Target, a PilT protein domain protein from Bacillota: MIKVFDAYAVLCWMQEEPGASYIEDLMEKAEKGSLDIRISAINIGEVVYRLIKVGREQDAALFMSDVTRHVFPWKVMPATNARVWEAARLKGRYSISYADAFVLALANETRGEIVTRDPEILEACEHGGFTLDPFAKGDRF

Starting design, a 64-residue minibinder: VDENWVEMFAEIAKEPGALERMIAALRVQIARDKAEGDTSEPSLGGIAFLEELLERAEEELAKQ

A model of the two together, with the target as the first chain:
Amino acid sequence: MIKVFDAYAVLCWMQEEPGASYIEDLMEKAEKGSLDIRISAINIGEVVYRLIKVGREQDAALFMSDVTRHVFPWKVMPATNARVWEAARLKGRYSISYADAFVLALANETRGEIVTRDPEILEACEHGGFTLDPFAKGDRF
Amino acid sequence: VDENWVEMFAEIAKEPGALERMIAALRVQIARDKAEGDTSEPSLGGIAFLEELLERAEEELAKQ
């Protein structure tokens, strides 16, 4: 089973927002090899930028260190030409940010479940052939 | 690659003091990572990456 994380999922876990324990459970399963977690390098950059934007520069620096030292149980997927073209196509079709388009591109490539609560991604999934992880439903489960 | 980081630091620099705070955070993190004494390839590669980011951020600050 492949899960595709966006920046929302990562920040939710890092900041202990509602649903953080669910994300931690997915990461523990990935650590044990029973789950495959993937995240675009573009979304890694988005996590960094969002931390800096709210004045959490030291957390951003630690995150960059942990990513490059392979601390997290996810695979960071580079922005290859194929992924850039697919992201451009998806951004032209849906009302989403450039970073969100890479989440969708990875989901198409892997047939993985998207782990997010970002409203723009949720809306795109309602009209597209994407599968959402139960995390998207939140407390309504 | 290098152009993406330059664009990010230029965007950060639009807020007063933000780039200086990022530079300080990078210096602290590099010092912490070096102090761990881990000479594995991922650790040394991570330090080198952070040092390159620091250099790009300092270059961007110098443009102000």

The site is a helical surface of the target, with a hydrophobic patch (V48, Y49, I52, A61, L62, M64) bordered by polar and charged residues (E57, Q58, S65, T68, R69). Binder helix 1 lies against target V48, Y49 and I52, helix 2 runs from target I52 and E57 to R69, and helix 3 covers target M64 to R69. All structures and binding effects described here are predicted by computation, with none measured in a laboratory. Each mutant of the binder is built on and compared with the running best, initially the starting design.

The first mutant combines R21K and E36W in helix 2, where R21 forms a salt bridge with target E57 and E36 forms one with target R69. Computed binding goes down. K21 still rests against target E57 and W36 only grazes target R69, leaving neither salt bridge intact. Either missing charge pair could contribute.

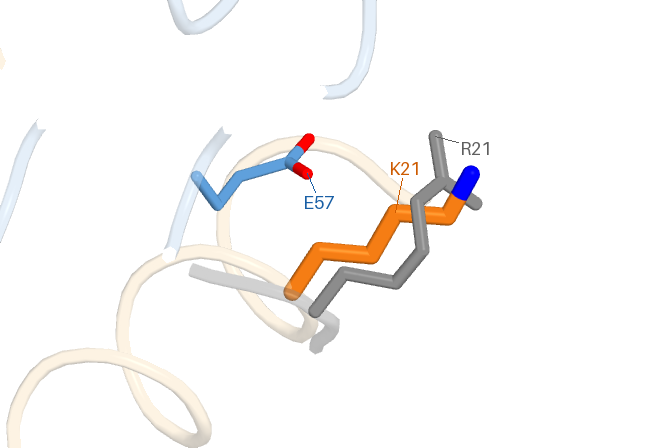
Binder R21K beside target E57, with the old side chain in gray, the new one in orange and the target residue in blue. Here and below, any dashes link polar atoms that lie close in one sampled model; a bond that most other predictions lack is treated as absent in the text.

R21K is next made alone, changing the partner of target E57 while leaving binder E36 in place. This mutant also ranks lower. Lysine keeps the contact without the salt bridge, and binder Q29 and L53 lose touch with target S65 and M64, respectively. A positive charge seems insufficient here, perhaps because the pairing needs the reach and broad guanidinium group of arginine.

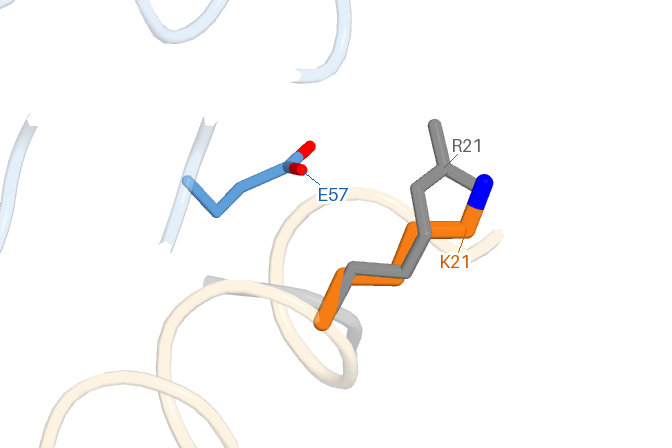
Binder R21K beside target E57.

V28A shortens a helix 2 side chain that leans on target Q58. The result is a predicted loss. A28 makes no stable contact, and the hydrogen bonds to target Q58 from binder Q29 and the backbone of binder A25 disappear. Valine may hold the glutamine in position for those bonds.

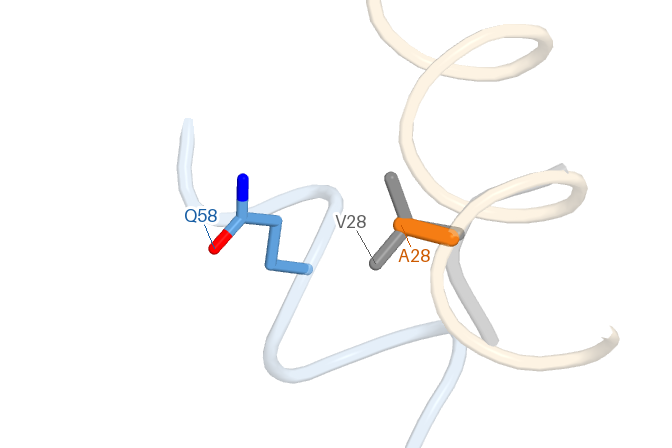
Binder V28A beside target Q58.

M22F and L53V are introduced together. M22 in helix 2 touches target I52, E57 and A61, while L53 in helix 3 touches target M64. The predicted gain is large, and this mutant becomes the running best. F22 sits against target I52 and M64, V53 retains target M64, and new contacts join binder I12 to target Y49 and binder L26 to target M64. The ring plausibly fills the hydrophobic patch better, with the smaller valine making room, but neither mutation can be credited separately.

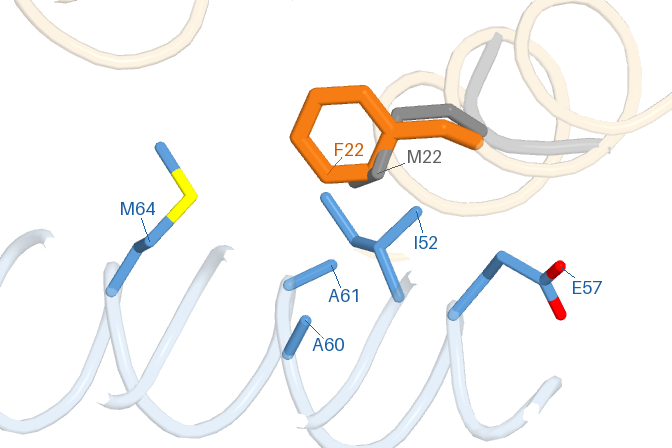
Binder M22F among target I52, E57, A60, A61 and M64.

On this new background, A25E is paired with L50N. A25 in helix 2 lies against target E57 and Q58, and L50 in helix 3 against target M64 and S65. The mutant ranks far lower, and its placement on the target is too uncertain to read contacts from. Glutamate may be crowded and repelled beside target E57, while asparagine would offer target M64 less hydrophobic surface.

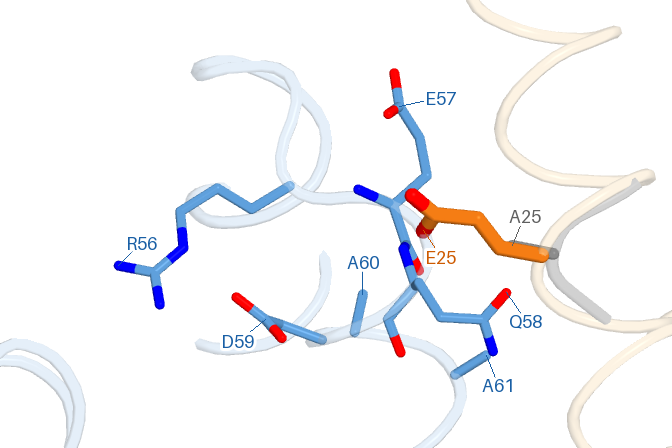
Binder A25E, overlaid on the earlier design's pose, with target R56, E57, Q58, D59, A60 and A61.

R21M and F22W alter neighbors in helix 2: the arginine paired with target E57 and the ring touching target I52 and M64. Computed binding falls sharply, with no reliable model of the complex. Methionine cannot form a salt bridge, and tryptophan may be too large for the space phenylalanine occupies.

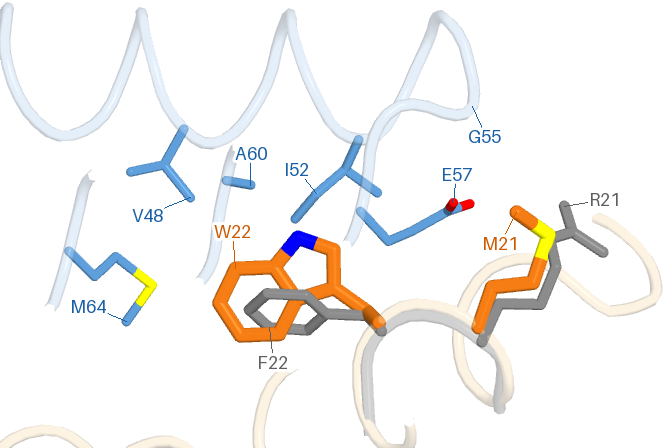
Binder F22W and R21M, overlaid on the earlier design's pose, with target V48, I52, G55, E57, A60 and M64.

R21L places a branched hydrocarbon where arginine bridges to target E57. A large predicted loss follows. L21 touches target E57 without pairing with its charge, and binder L26 loses target M64. New contacts from binder W5 to target I44 and G45, and from binder M8 to target G45, do not compensate. Together with R21K, this points to the salt bridge as the value of position 21.

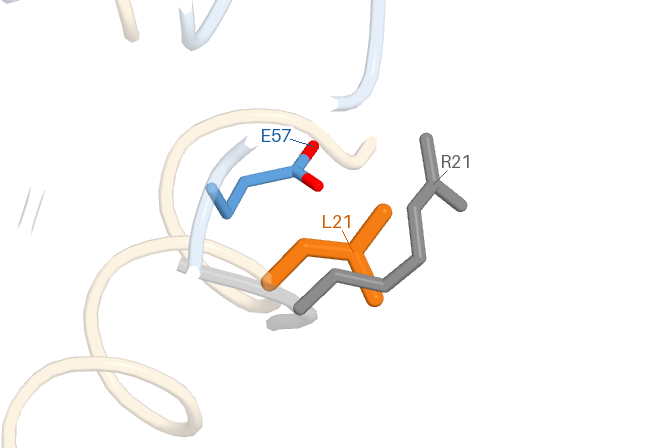
Binder R21L beside target E57.

F22H and L50E change two residues that meet target M64, with F22 also touching target I52 and L50 target S65. This mutant ranks far lower and yields no dependable binding arrangement. Both mutations bring polar groups to a largely hydrophobic contact, where shedding their water would probably be costly.

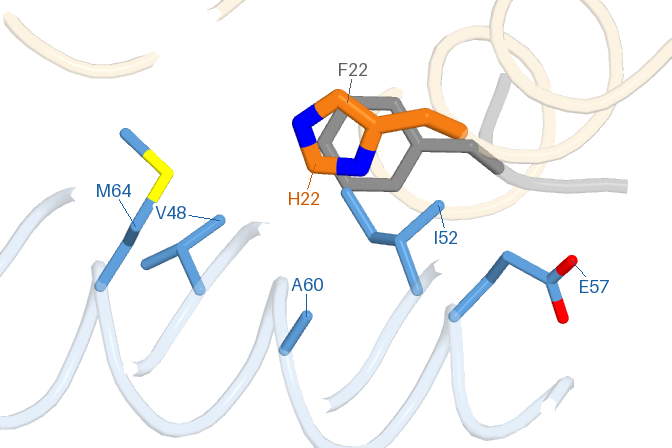
Binder F22H among target V48, I52, E57, A60 and M64.

E15Q changes a loop residue that only brushes target K53, and the accompanying V28Y changes the valine beside target Q58. Computed binding goes down. Q15 forms a hydrogen bond to the backbone of target K53 and Y28 stays against target Q58, while binder L26 loses target M64. These contacts do not clearly explain the loss, but they show that an added hydrogen bond need not improve a design.

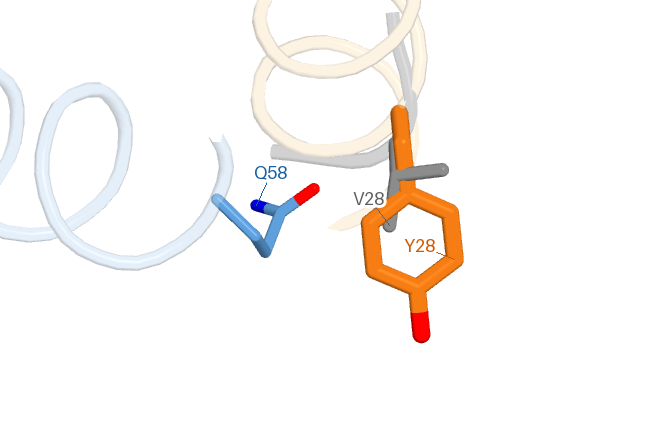
Binder V28Y beside target Q58.

P42K replaces a helix 3 proline that, in the running best, rests on target H70. The ranking is essentially unchanged, and the mutation is not carried forward. K42 touches the same histidine. Since two such different side chains fare alike, this position appears fairly tolerant.

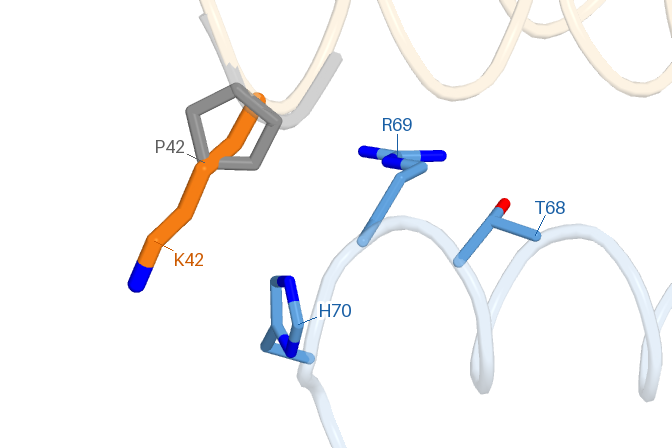
Binder P42K near target T68, R69 and H70.

L26Y exchanges a helix 2 leucine in contact with target M64 for tyrosine. The predicted loss is large, and the binder can no longer be placed with confidence. A longer, rigid side chain with a polar tip probably does not fit this part of the hydrophobic patch.

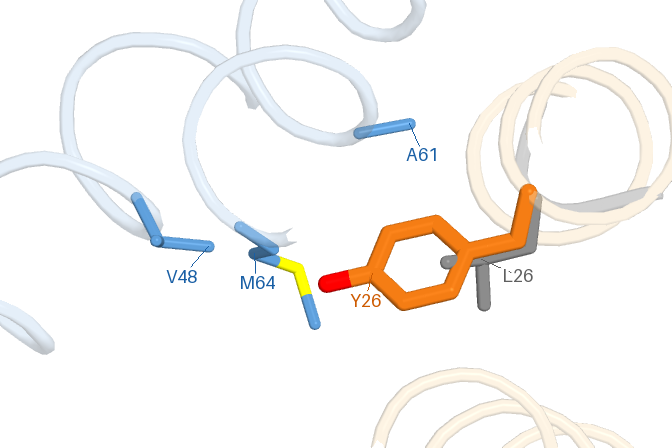
Binder L26Y, overlaid on the earlier design's pose, with target V48, A61 and M64.

In helix 1, W5E substitutes glutamate for a tryptophan lying across target V48 and M64. The mutant ranks lower. E5 finds no lasting partner, and binder I12 parts from target Y49. The indole likely helps seat helix 1 on nonpolar surface that a carboxylate suits poorly.

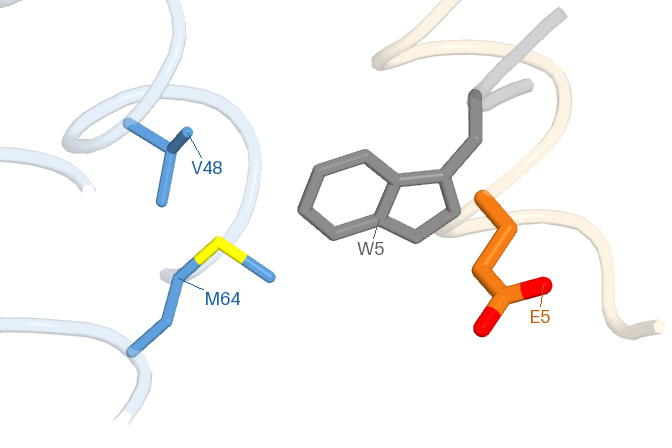
Binder W5E near target V48 and M64.

R32Q and L50Y come together, the former at a helix 2 residue in marginal contact with target Q58 and the latter at the leucine against target M64 and S65. Computed binding drops steeply, leaving no trustworthy geometry for the complex. Tyrosine may crowd helix 3 away from the target, although position 50 has not been changed alone and R32Q could contribute.

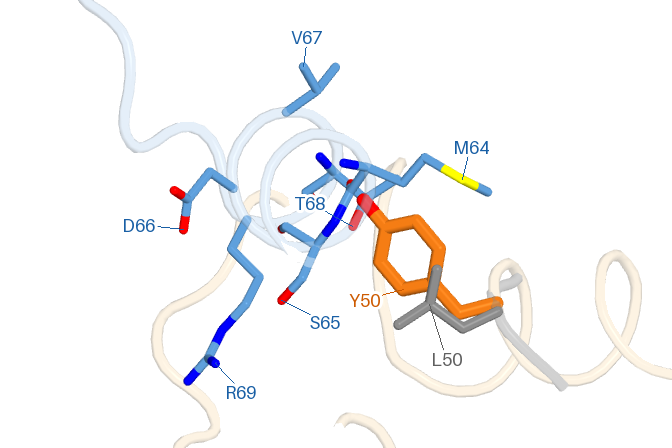
Binder L50Y, overlaid on the earlier design's pose, with target M64, S65, D66, V67, T68 and R69.

I12F puts an aromatic ring in place of a helix 1 isoleucine that touches target Y49 and I52. The mutant ranks far lower. F12 keeps only target I52, binder W5 loses target V48 and M64, and binder M8 loses target Y49, although binder F49 now reaches target M64. The losses all fall along helix 1, suggesting that the bulkier side chain shifts that helix out of its seat.

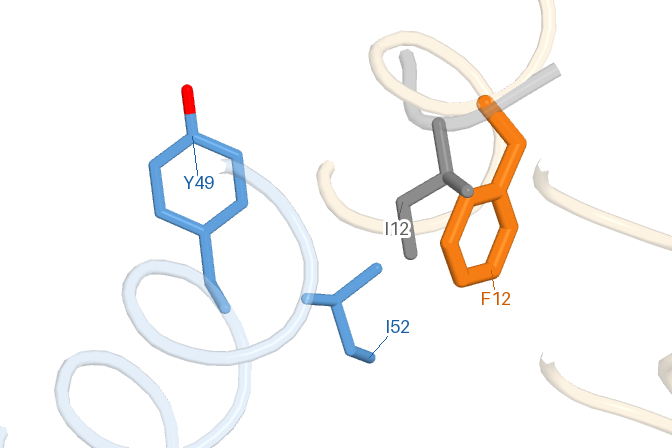
Binder I12F beside target Y49 and I52.

Q29L replaces a helix 2 glutamine that hydrogen-bonds to target Q58 and lies along target A61, L62 and S65. The outcome is a large predicted loss, without a well-defined bound position. Leucine is similar in size but lacks the amide, which suggests that the polar interaction matters here even with hydrophobic residues nearby.

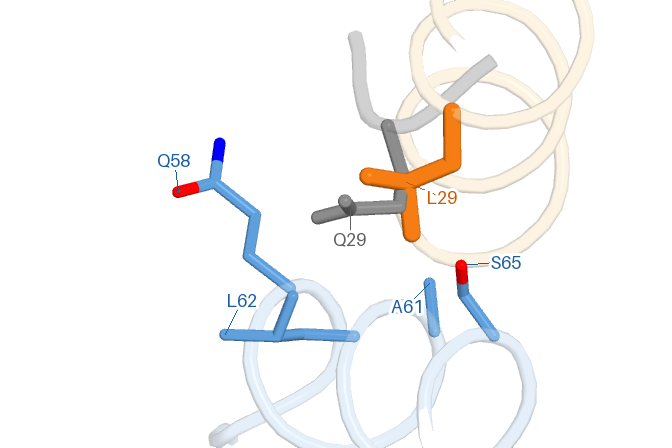
Binder Q29L, overlaid on the earlier design's pose, with target Q58, A61, L62 and S65.

S43R lengthens a helix 3 side chain that only just reaches target R69. Computed binding goes up, and this mutant becomes the running best. R43 lies against target R69, bringing two positive charges close together. In helix 1, binder N4 gains target I42 and binder W5 gains target G45, while in helix 2 binder L26 loses target M64. Charge alone would argue against this mutation, but arginines can stack their flat guanidinium groups, and binder D33 and E36, both paired with target R69, may offset the repulsion. The benefit could also come from a small shift of the binder that allows the new helix 1 contacts.

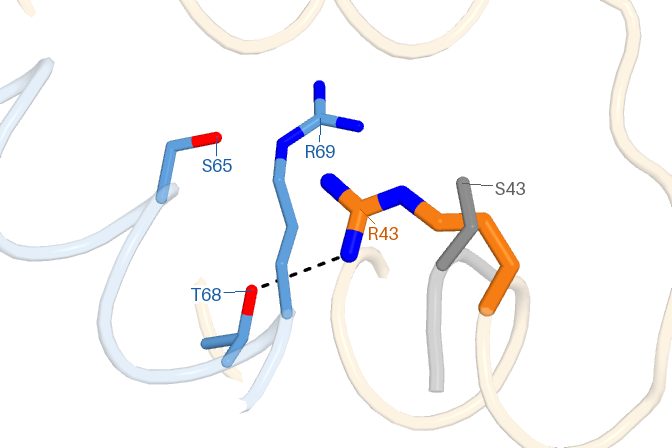
Binder S43R near target S65, T68 and R69.

With R43 in place, R21K is combined with G46D. R21 holds the salt bridge to target E57, and G46 in helix 3 makes a glancing contact with target T68. The predicted loss is large. K21 leaves target E57 for I52, and D46 meets target R69 without forming a salt bridge. Binder N4 trades target I42 for a hydrogen bond to the backbone of target A79, and binder W5 loses target G45 and V48, while binder M8 and L26 gain target M64 and A61, respectively. The broken salt bridge probably accounts for part of the loss, as with R21K alone, and aspartate may add to it by taking up space that glycine leaves free.

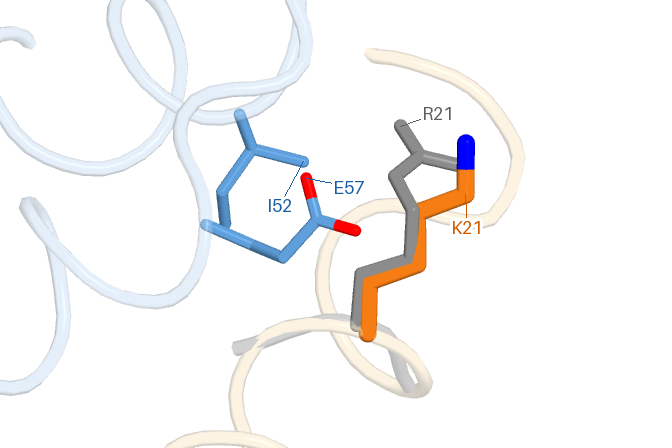
Binder R21K, with the old binder overlaid on the new pose, beside target I52 and E57.

M8F and F22I add a ring to helix 1 and remove one from helix 2. M8 rests on target Y49, and F22, in the running best, touches target V48, I52, E57 and M64. Computed binding goes far down. F8 spreads over target V48, Y49 and I52, but I22 keeps only target I52 and E57. Binder N4 also loses target I42, and binder W5 loses target G45 and V48. Isoleucine may be too short to span the patch, and the ring at position 8 may displace its helix 1 neighbors; the two effects cannot be separated.

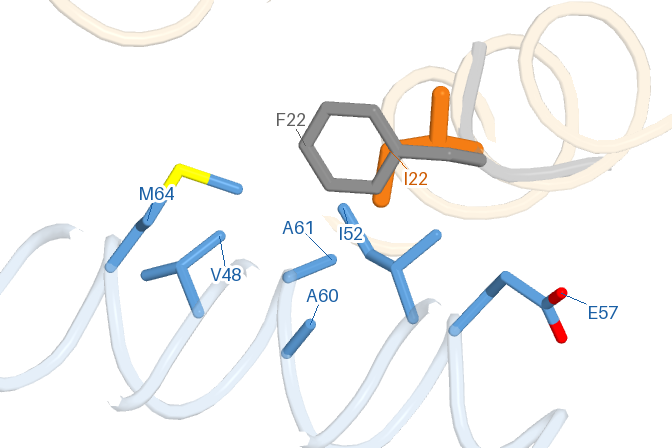
Binder F22I among target V48, I52, E57, A60, A61 and M64.

The best design overall carries M22F, S43R and L53V. It ranks far higher than the starting design, and its interface is predicted with confidence.

Final design: VDENWVEMFAEIAKEPGALERFIAALRVQIARDKAEGDTSEPRLGGIAFLEEVLERAEEELAKQ

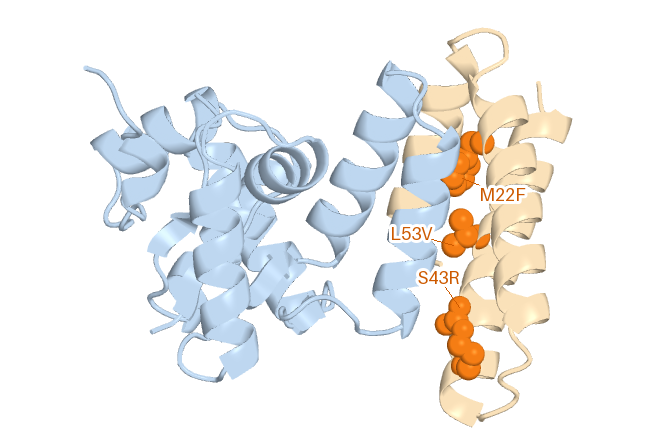
The whole final complex, with the target in pale blue, the binder in pale orange and the side chains that differ from the start (F22, R43 and V53) as orange spheres.

Against this target, the predictions favor a closely fitted hydrophobic center over target V48, Y49, I52 and M64. Phenylalanine at binder position 22 spans much of that patch, and mutants with tryptophan, histidine or isoleucine there all rank far lower, though each carries a second mutation. Around it, the favored binder residues are a large aromatic at W5 and moderately sized nonpolar side chains at M8, I12, L26, L50 and V53. Extra bulk appears poorly tolerated, since I12F and L26Y each bring a large predicted loss on their own. An acid at position 5 is also disfavored, and so, on the weaker evidence of double mutants, are a ring at position 8 and polar or aromatic side chains at position 50.

At the rim, the predictions favor specific polar partners: arginine at binder position 21 for target E57, with neither lysine nor leucine an adequate substitute, and glutamine rather than leucine at position 29 for target Q58, supported by binder V28 and a small A25. Near target R69, the best design keeps the acidic binder residues D33 and E36, neither tested alone, and adds R43, which is favored over serine despite the like charge; neighboring position 42 accepts proline or lysine. The changes to avoid are those that give up the salt bridge to target E57, remove the hydrogen bond to target Q58 or unseat helix 1, even when they create new contacts elsewhere.